Substitutions in a minibinder against heat shock protein 15

The target was heat shock protein 15, a bacterial RNA-binding protein associated with the large ribosomal subunit. The site considered here spanned several of its helices and loops.

Target sequence: MNANADGVRLDVWLWAARLFKTRSLAKQAIEGGKIEVNDVAPKPARVVHIDDRIRITRGIERMQLRVAAISSSRGPAIQAQALYEETPESREAREKAREMRRLTGAGFDHPPSRPGKHSRRLLREFKEGGR

The starting design was a helical minibinder of 82 residues: SEDEINESDWRFFNRNADLFDEFFDVILREREDQFDRARRRARRRLSRRELRRFRREVRIELFEDDYDEEYEYLFERLFRGL

Co-folded model of the target and the binder:
């Protein structure tokens, strides 16, 4: 068994699974309370184990998955998808939520929780002293 | 003409994962104070050919989910000095 099988950090694993673009973004999501492992809020350095249950909040969608394999390397989507299995309950809940929004006529009128382009530009300019 | 993914592309990405992570971090967290350090590290590590590949792959990953004008501005500033 190689060192990556039992010693891979949660932030690295999330990145390897292509659930986040970078290890920094995965760490940020963990620190921001967006990730739970076995119903507990983890630290970024938490070691991932096969059969861990991970809940991920990304914008308005929540995703629950089971760790199927361990890797510290990021590869193509097919390899990344083999690292986990989304639970049927998670898939069904996402589909139900989309249907509920459609039936109420709301649709997608609010994108993911990331700040809008205008707000981000203003915040950056403030940080640079208002340039 | 480089839209196929092969083992050398993923080996390049994983071998340089710390550099990719640094570039995404300085862009997404708007750490412009760290641009020069990131540039120096990339120049020391990558050949001219690899820098072109690196730029392309950073851009692809940065905008895989959606486009963001602020991140494109920072991306272009970061790579312009490289």
């Amino acid at each position: 068994m190689n060192a990556n099988a039992d010693g891979v950090r949660l932030d690295v694993w999330l990145w390897a699974a292509r659930l986040f673009k970078t290890r920094s973004l995965a760490k940020q999501a963990i620190e921001g309370g967006k990730i739970e492992v076995n119903d507990v809020a983890p630290k970024p350095a938490r070691v991932v184990h096969i059969d861990d249950r991970i809940r991920i909040t990304r914008g308005i969608e929540r995703m629950q998955l089971r760790v199927a394999a361990i890797s510290s390397s990021r590869g193509p989507a097919i390899q990344a998808q083999a690292l986990y299995e989304e639970t049927p309950e998670s898939r069904e809940a996402r589909e139900k939520a989309r249907e509920m929004r459609r039936l109420t006529g709301a649709g997608f009128d609010h994108p993911p929780s990331r700040p809008g382009k205008h707000s981000r530009r203003l915040l950056r300019e403030f940080k640079e002293g208002g340039r | 003409s480089e839209d196929e993914i092969n083992e050398s592309d993923w080996r390049f990405f994983n071998r340089n994962a710390d550099l990719f992570d640094e570039f995404f971090d300085v862009i997404l967290r708007e750490r412009e104070d760290q641009f020069d350090r990131a540039r120096r590290r990339a120049r020391r590590r990558l050949s001219r050919r690899e820098l072109r590949r690196f730029r392309r792959e950073v851009r692809i990953e940065l905008f895989e989910d959606d486009y963001d004008e602020e991140y494109e501005y920072l991306f272009e500033r970061l790579f312009r000095g490289l």

The target's helices contributed W15, R23, S24, L25, Q28, K117, R121 and E125 to the site, and its loops contributed R18, K21, T22, S73 through P76, and P111. Nothing here was measured, and every structure and outcome was computed. A script chose the substitutions, making each candidate from the running best, which at first was the starting design.

The first candidate combined N14M in binder helix 1 with E69L in helix 4. The starting design could not be placed reliably on the target, so none of its residues had known partners. With these substitutions in place, the binder was predicted to underperform the running best. Its placement was also uncertain, leaving no structural explanation.

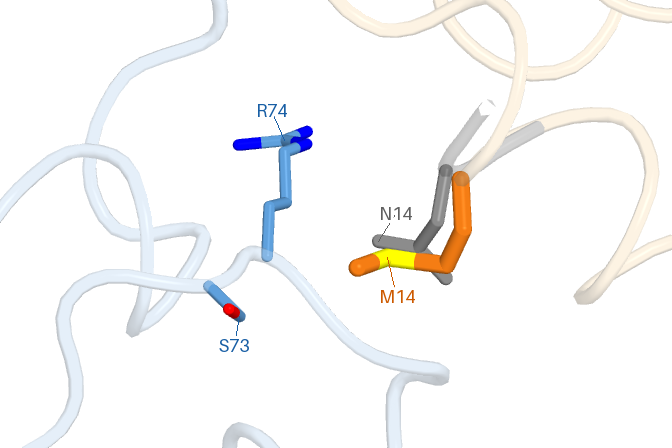
N14M near target S73 and R74, with the old binder laid onto the new pose, the old side chain gray, the new one orange and target residues blue. Throughout, dashed lines are the polar contacts of just the one model drawn; the text follows the consensus of the predictions, so the two can differ.

The second candidate put A17F and L28E into helix 1, enlarging one nonpolar side chain and making another acidic. Relative to the running best, the pair weakened the predicted association. No dependable contacts emerged to show why.

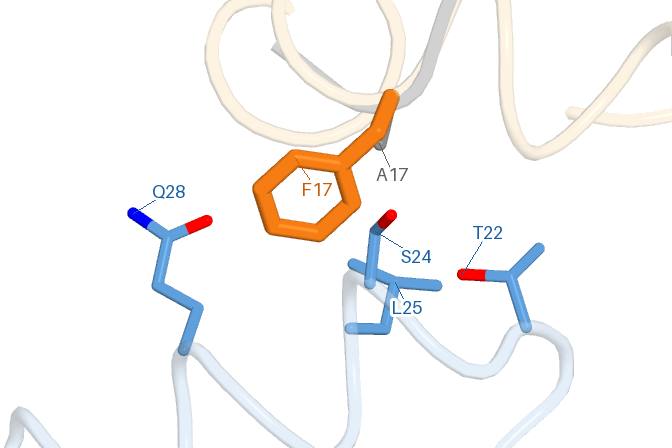
A17F near target T22, S24, L25 and Q28, with the old binder laid onto the new pose.

The third candidate added a charge with N14D and trimmed a helix 3 side chain with L62A. This variant was expected to bind less tightly than the running best, and its position remained unresolved. Both replacements of N14 had come with a second change, so neither could be blamed alone.

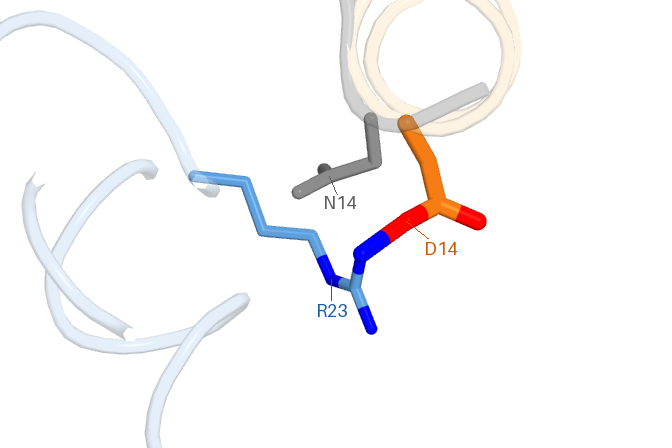
N14D near target R23, with the old binder laid onto the new pose.

The fourth candidate exchanged two acids for aromatics, through D21F in helix 1 and E32Y in helix 2. When introduced, they impaired modelled binding. No reliable pose resulted, although losing negative charge may have been unhelpful against a target rich in arginine.

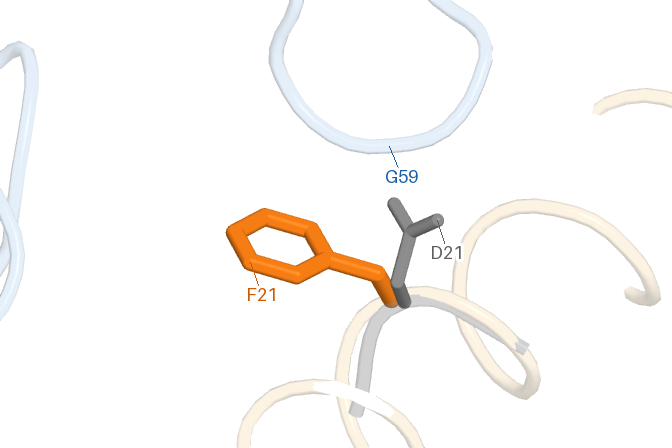
D21F near target G59, with the old binder laid onto the new pose.

In the fifth candidate, the binder was changed by F24Q in helix 1 and Y71D in helix 4. What followed was a decline in predicted binding. Removing two aromatic rings might have cost packing, but the structure was too uncertain to tell.

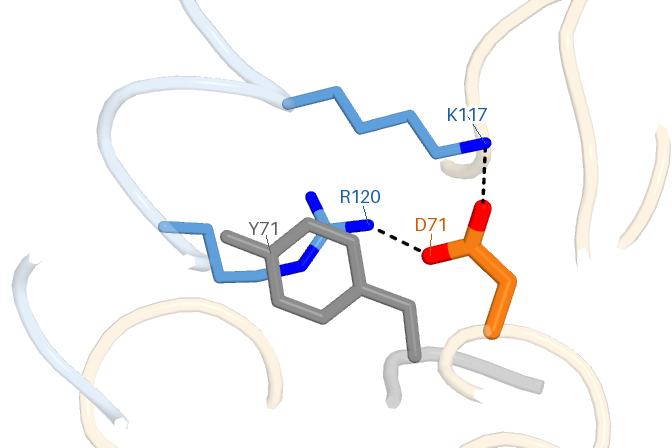
Y71D near target K117 and R120, with the old binder laid onto the new pose.

The sixth candidate replaced two glutamates with neutral residues, through E64Q in helix 3 and E70Y in helix 4. Weaker binding was computed for the pair. Reduced attraction to the basic target was a possible cause, though there were no trustworthy contacts to check.

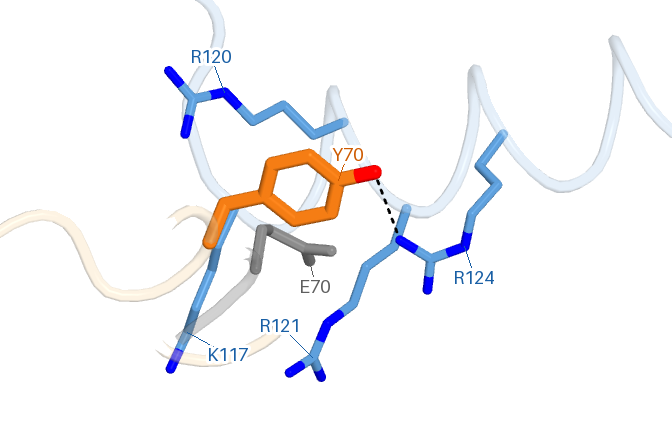
E70Y near target K117, R120, R121 and R124.

The seventh candidate joined L28E to D68Y, in a binder loop. With both in place, the binder fell short of the running best in the prediction. It had no settled position to explain the result, and the starting design was kept.

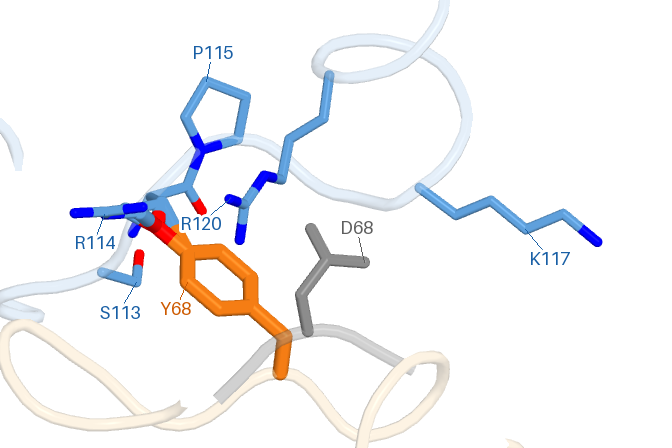
D68Y near target S113, R114, P115, K117 and R120.

The eighth candidate paired N6S, in a loop, with F63R in helix 3. Relative to the running best, they greatly strengthened the predicted association, and both were carried forward. The binder now had a credible pose, yet neither S6 nor R63 touched the target consistently. An indirect effect on the binder's shape or preferred orientation was plausible, but the contacts did not explain the gain.

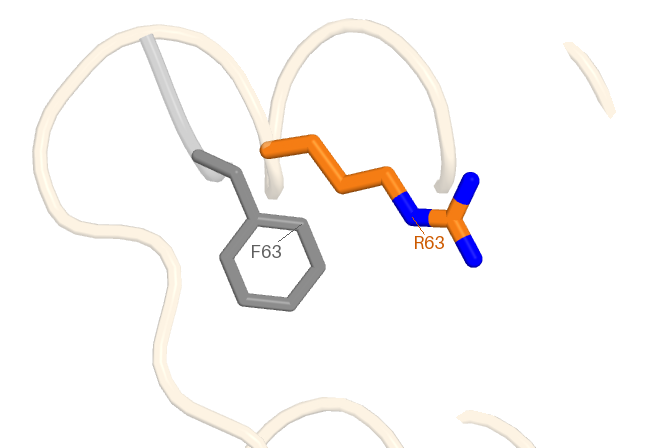
F63R, with no target residue close enough to be drawn.

The ninth candidate carried E30D and Y73R. Binder E30, in a loop, had formed a salt bridge with target R120, while Y73 in helix 4 had grazed target R124. This variant was predicted to bind far less tightly than the running best, and it could no longer be placed reliably. Aspartate keeps the charge but is one carbon shorter, so it may have lacked the reach for the bridge. The new arginine may also have been repelled by the target's arginines.

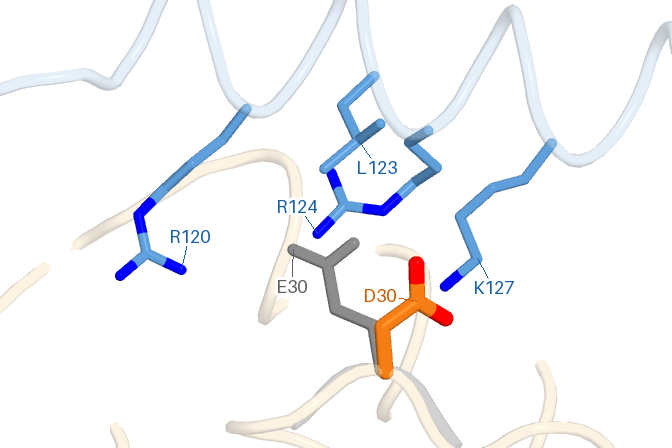
E30D laid onto the earlier pose, near target R120, L123, R124 and K127.

The tenth candidate combined L28E with D68F. Binder L28 had rested against target K21, whereas D68 had no regular partner. Introducing the pair severely impaired modelled binding and left the pose uncertain. A glutamate beside a lysine can look attractive, but lysine also has a long hydrocarbon stem, which leucine may have suited better.

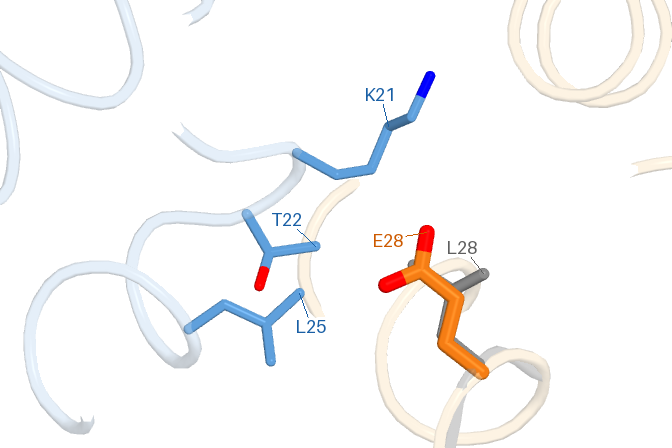
L28E laid onto the earlier pose, near target K21, T22 and L25.

In the eleventh candidate, L28G and E30D changed the residues that had met target K21 and R120, respectively. A large loss of predicted binding followed, with no dependable pose. Glycine offers no side chain for packing and tends to destabilize helices, which may have compounded any cost of the shorter acid.

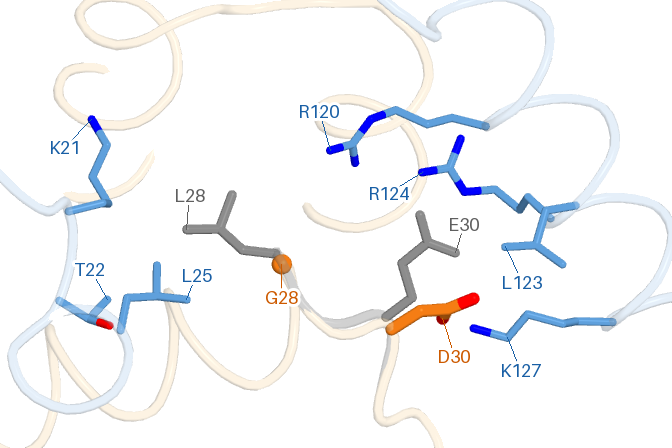
E30D and L28G laid onto the earlier pose, near target K21, T22, L25, R120, L123, R124 and K127.

The twelfth candidate carried D21G and E61Q. Binder D21 had lain against target T22 and formed a salt bridge with R23. Binder E61, in helix 3, had bridged target R18 and R74 and made a backbone hydrogen bond with K21. Much weaker binding was computed, and the new contacts could not be established. Neither glycine nor glutamine can form a salt bridge, so lost charge pairing was a likely cause.

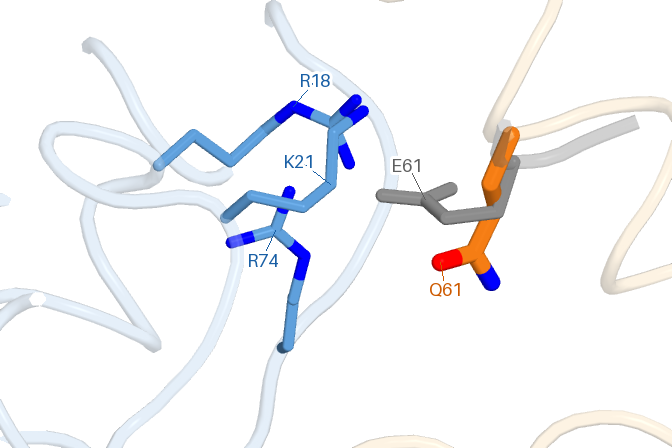
E61Q laid onto the earlier pose, near target R18, K21 and R74.

The thirteenth candidate brought together A17F and E64W. Binder A17 had nestled against target W15, and E64 had only brushed target R18 and K21. With these in place, the binder was predicted to underperform the running best by a wide margin. Its placement became unreliable, perhaps because a bulky ring could not fit where alanine had, or because an acid had been lost beside two basic residues.

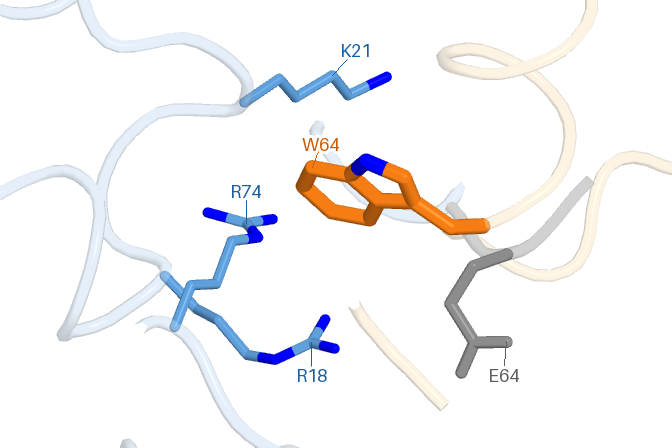
E64W near target R18, K21 and R74.

The fourteenth candidate introduced R29E in helix 1 and Q34E in helix 2. Binder R29 had hydrogen-bonded to target S24, while Q34 had made no lasting contact. Relative to the running best, the pair strengthened the predicted association, and both were kept. E29 now hydrogen-bonded to target Q28, and E34 still lacked a partner. Either the new bond or the binder's more negative charge could have helped at this basic site.

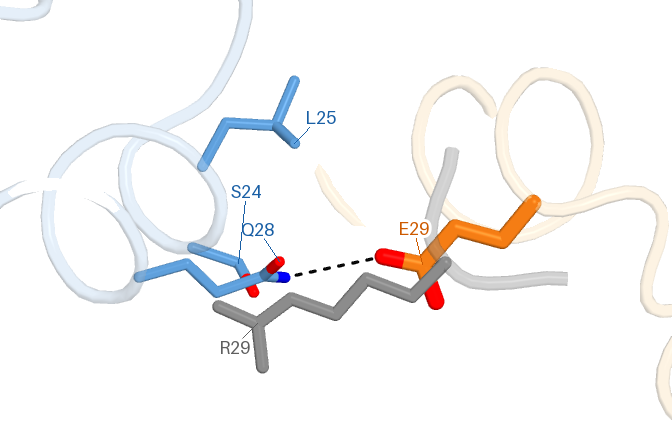
R29E near target S24, L25 and Q28.

The fifteenth candidate combined D21E and E70K. Binder D21 had contacted target T22 and R23, while E70 had leaned on target K117 and formed a salt bridge with R121. This variant was expected to bind less tightly than the running best and was set aside. E21 kept both partners, adding packing and a hydrogen bond with target W15 and a hydrogen bond to the R23 backbone. However, K70 held no steady contact and the pose shifted, so that binder W10 lost its packing against target R74, and N14 its contacts with target S73 and R74. The charge reversal, the shift or both probably outweighed the local gains.

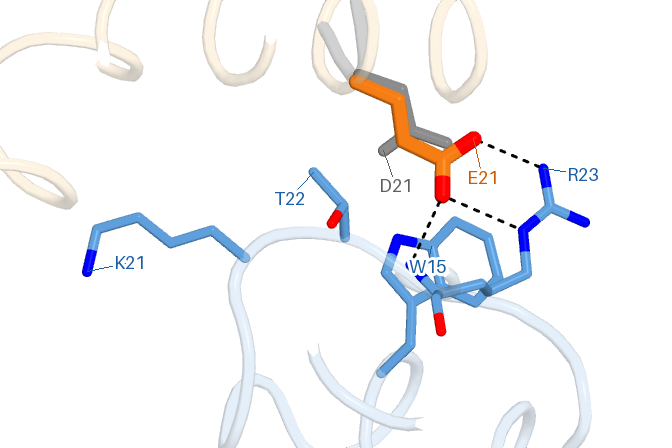
D21E near target W15, K21, T22 and R23, with the old binder laid onto the new pose.

The sixteenth candidate paired E57V in helix 3 with D66E in the following loop. Neither old residue had consistently touched the target. When introduced, the two greatly improved modelled binding, and both were retained. V57 had no stable partner, and E66 only skimmed target P111. Elsewhere, binder D18 gained a salt bridge with target R23, while binder D65 lost one with target K21. A subtle readjustment may have helped, but these contacts did not account for so large a gain.

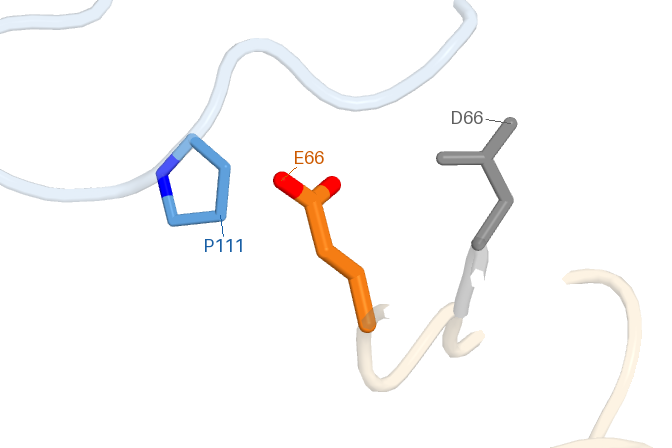
D66E near target P111, with the old binder laid onto the new pose.

That candidate was the overall best, carrying N6S, R29E, Q34E, E57V, F63R and D66E. Its interface was modelled with confidence, and it was predicted to bind far better than the starting design.

Final sequence: SEDEISESDWRFFNRNADLFDEFFDVILEEREDEFDRARRRARRRLSRRELRRFRRVVRIELREDEYDEEYEYLFERLFRGL

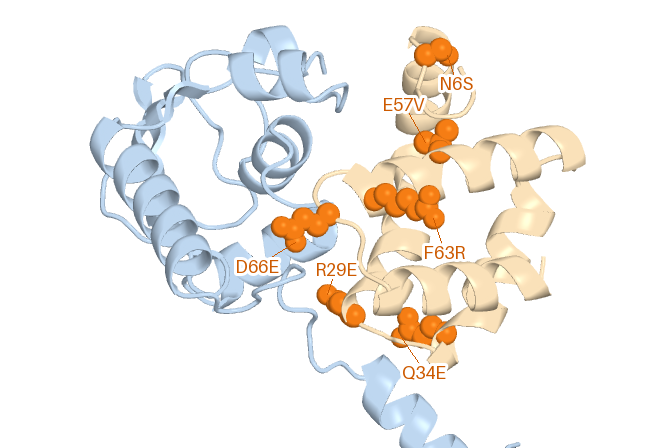
The final complex, with the target pale blue, the binder pale orange and side chains that differ from the start as orange spheres.

Taken together, the predictions favored a binder whose first helix supplied most of the packing. Aromatic W10 covered target R74 through P76, and F13 met target W15 and R74. Small A17 fitted against target W15, while hydrophobic F24 and L28 lay against target K21. Polar side chains added hydrogen bonds, from N14 to the target's R74 backbone, D25 to target T22 and E29 to target Q28.

Around that packing, the predictions favored acids facing the target's basic residues. Binder D18 and D21 paired with target R23, E61 with target R18 and R74, and E64 with target R18 and K21, while E30, E32 and E70 converged on target R121. The changes to avoid appeared to be removing or reversing these charges, shortening E30, enlarging A17, and replacing L28 with an acid or glycine. Because substitutions always came in pairs, each of these preferences remained an inference, and the largest predicted gains came from positions with little or no direct contact with the target.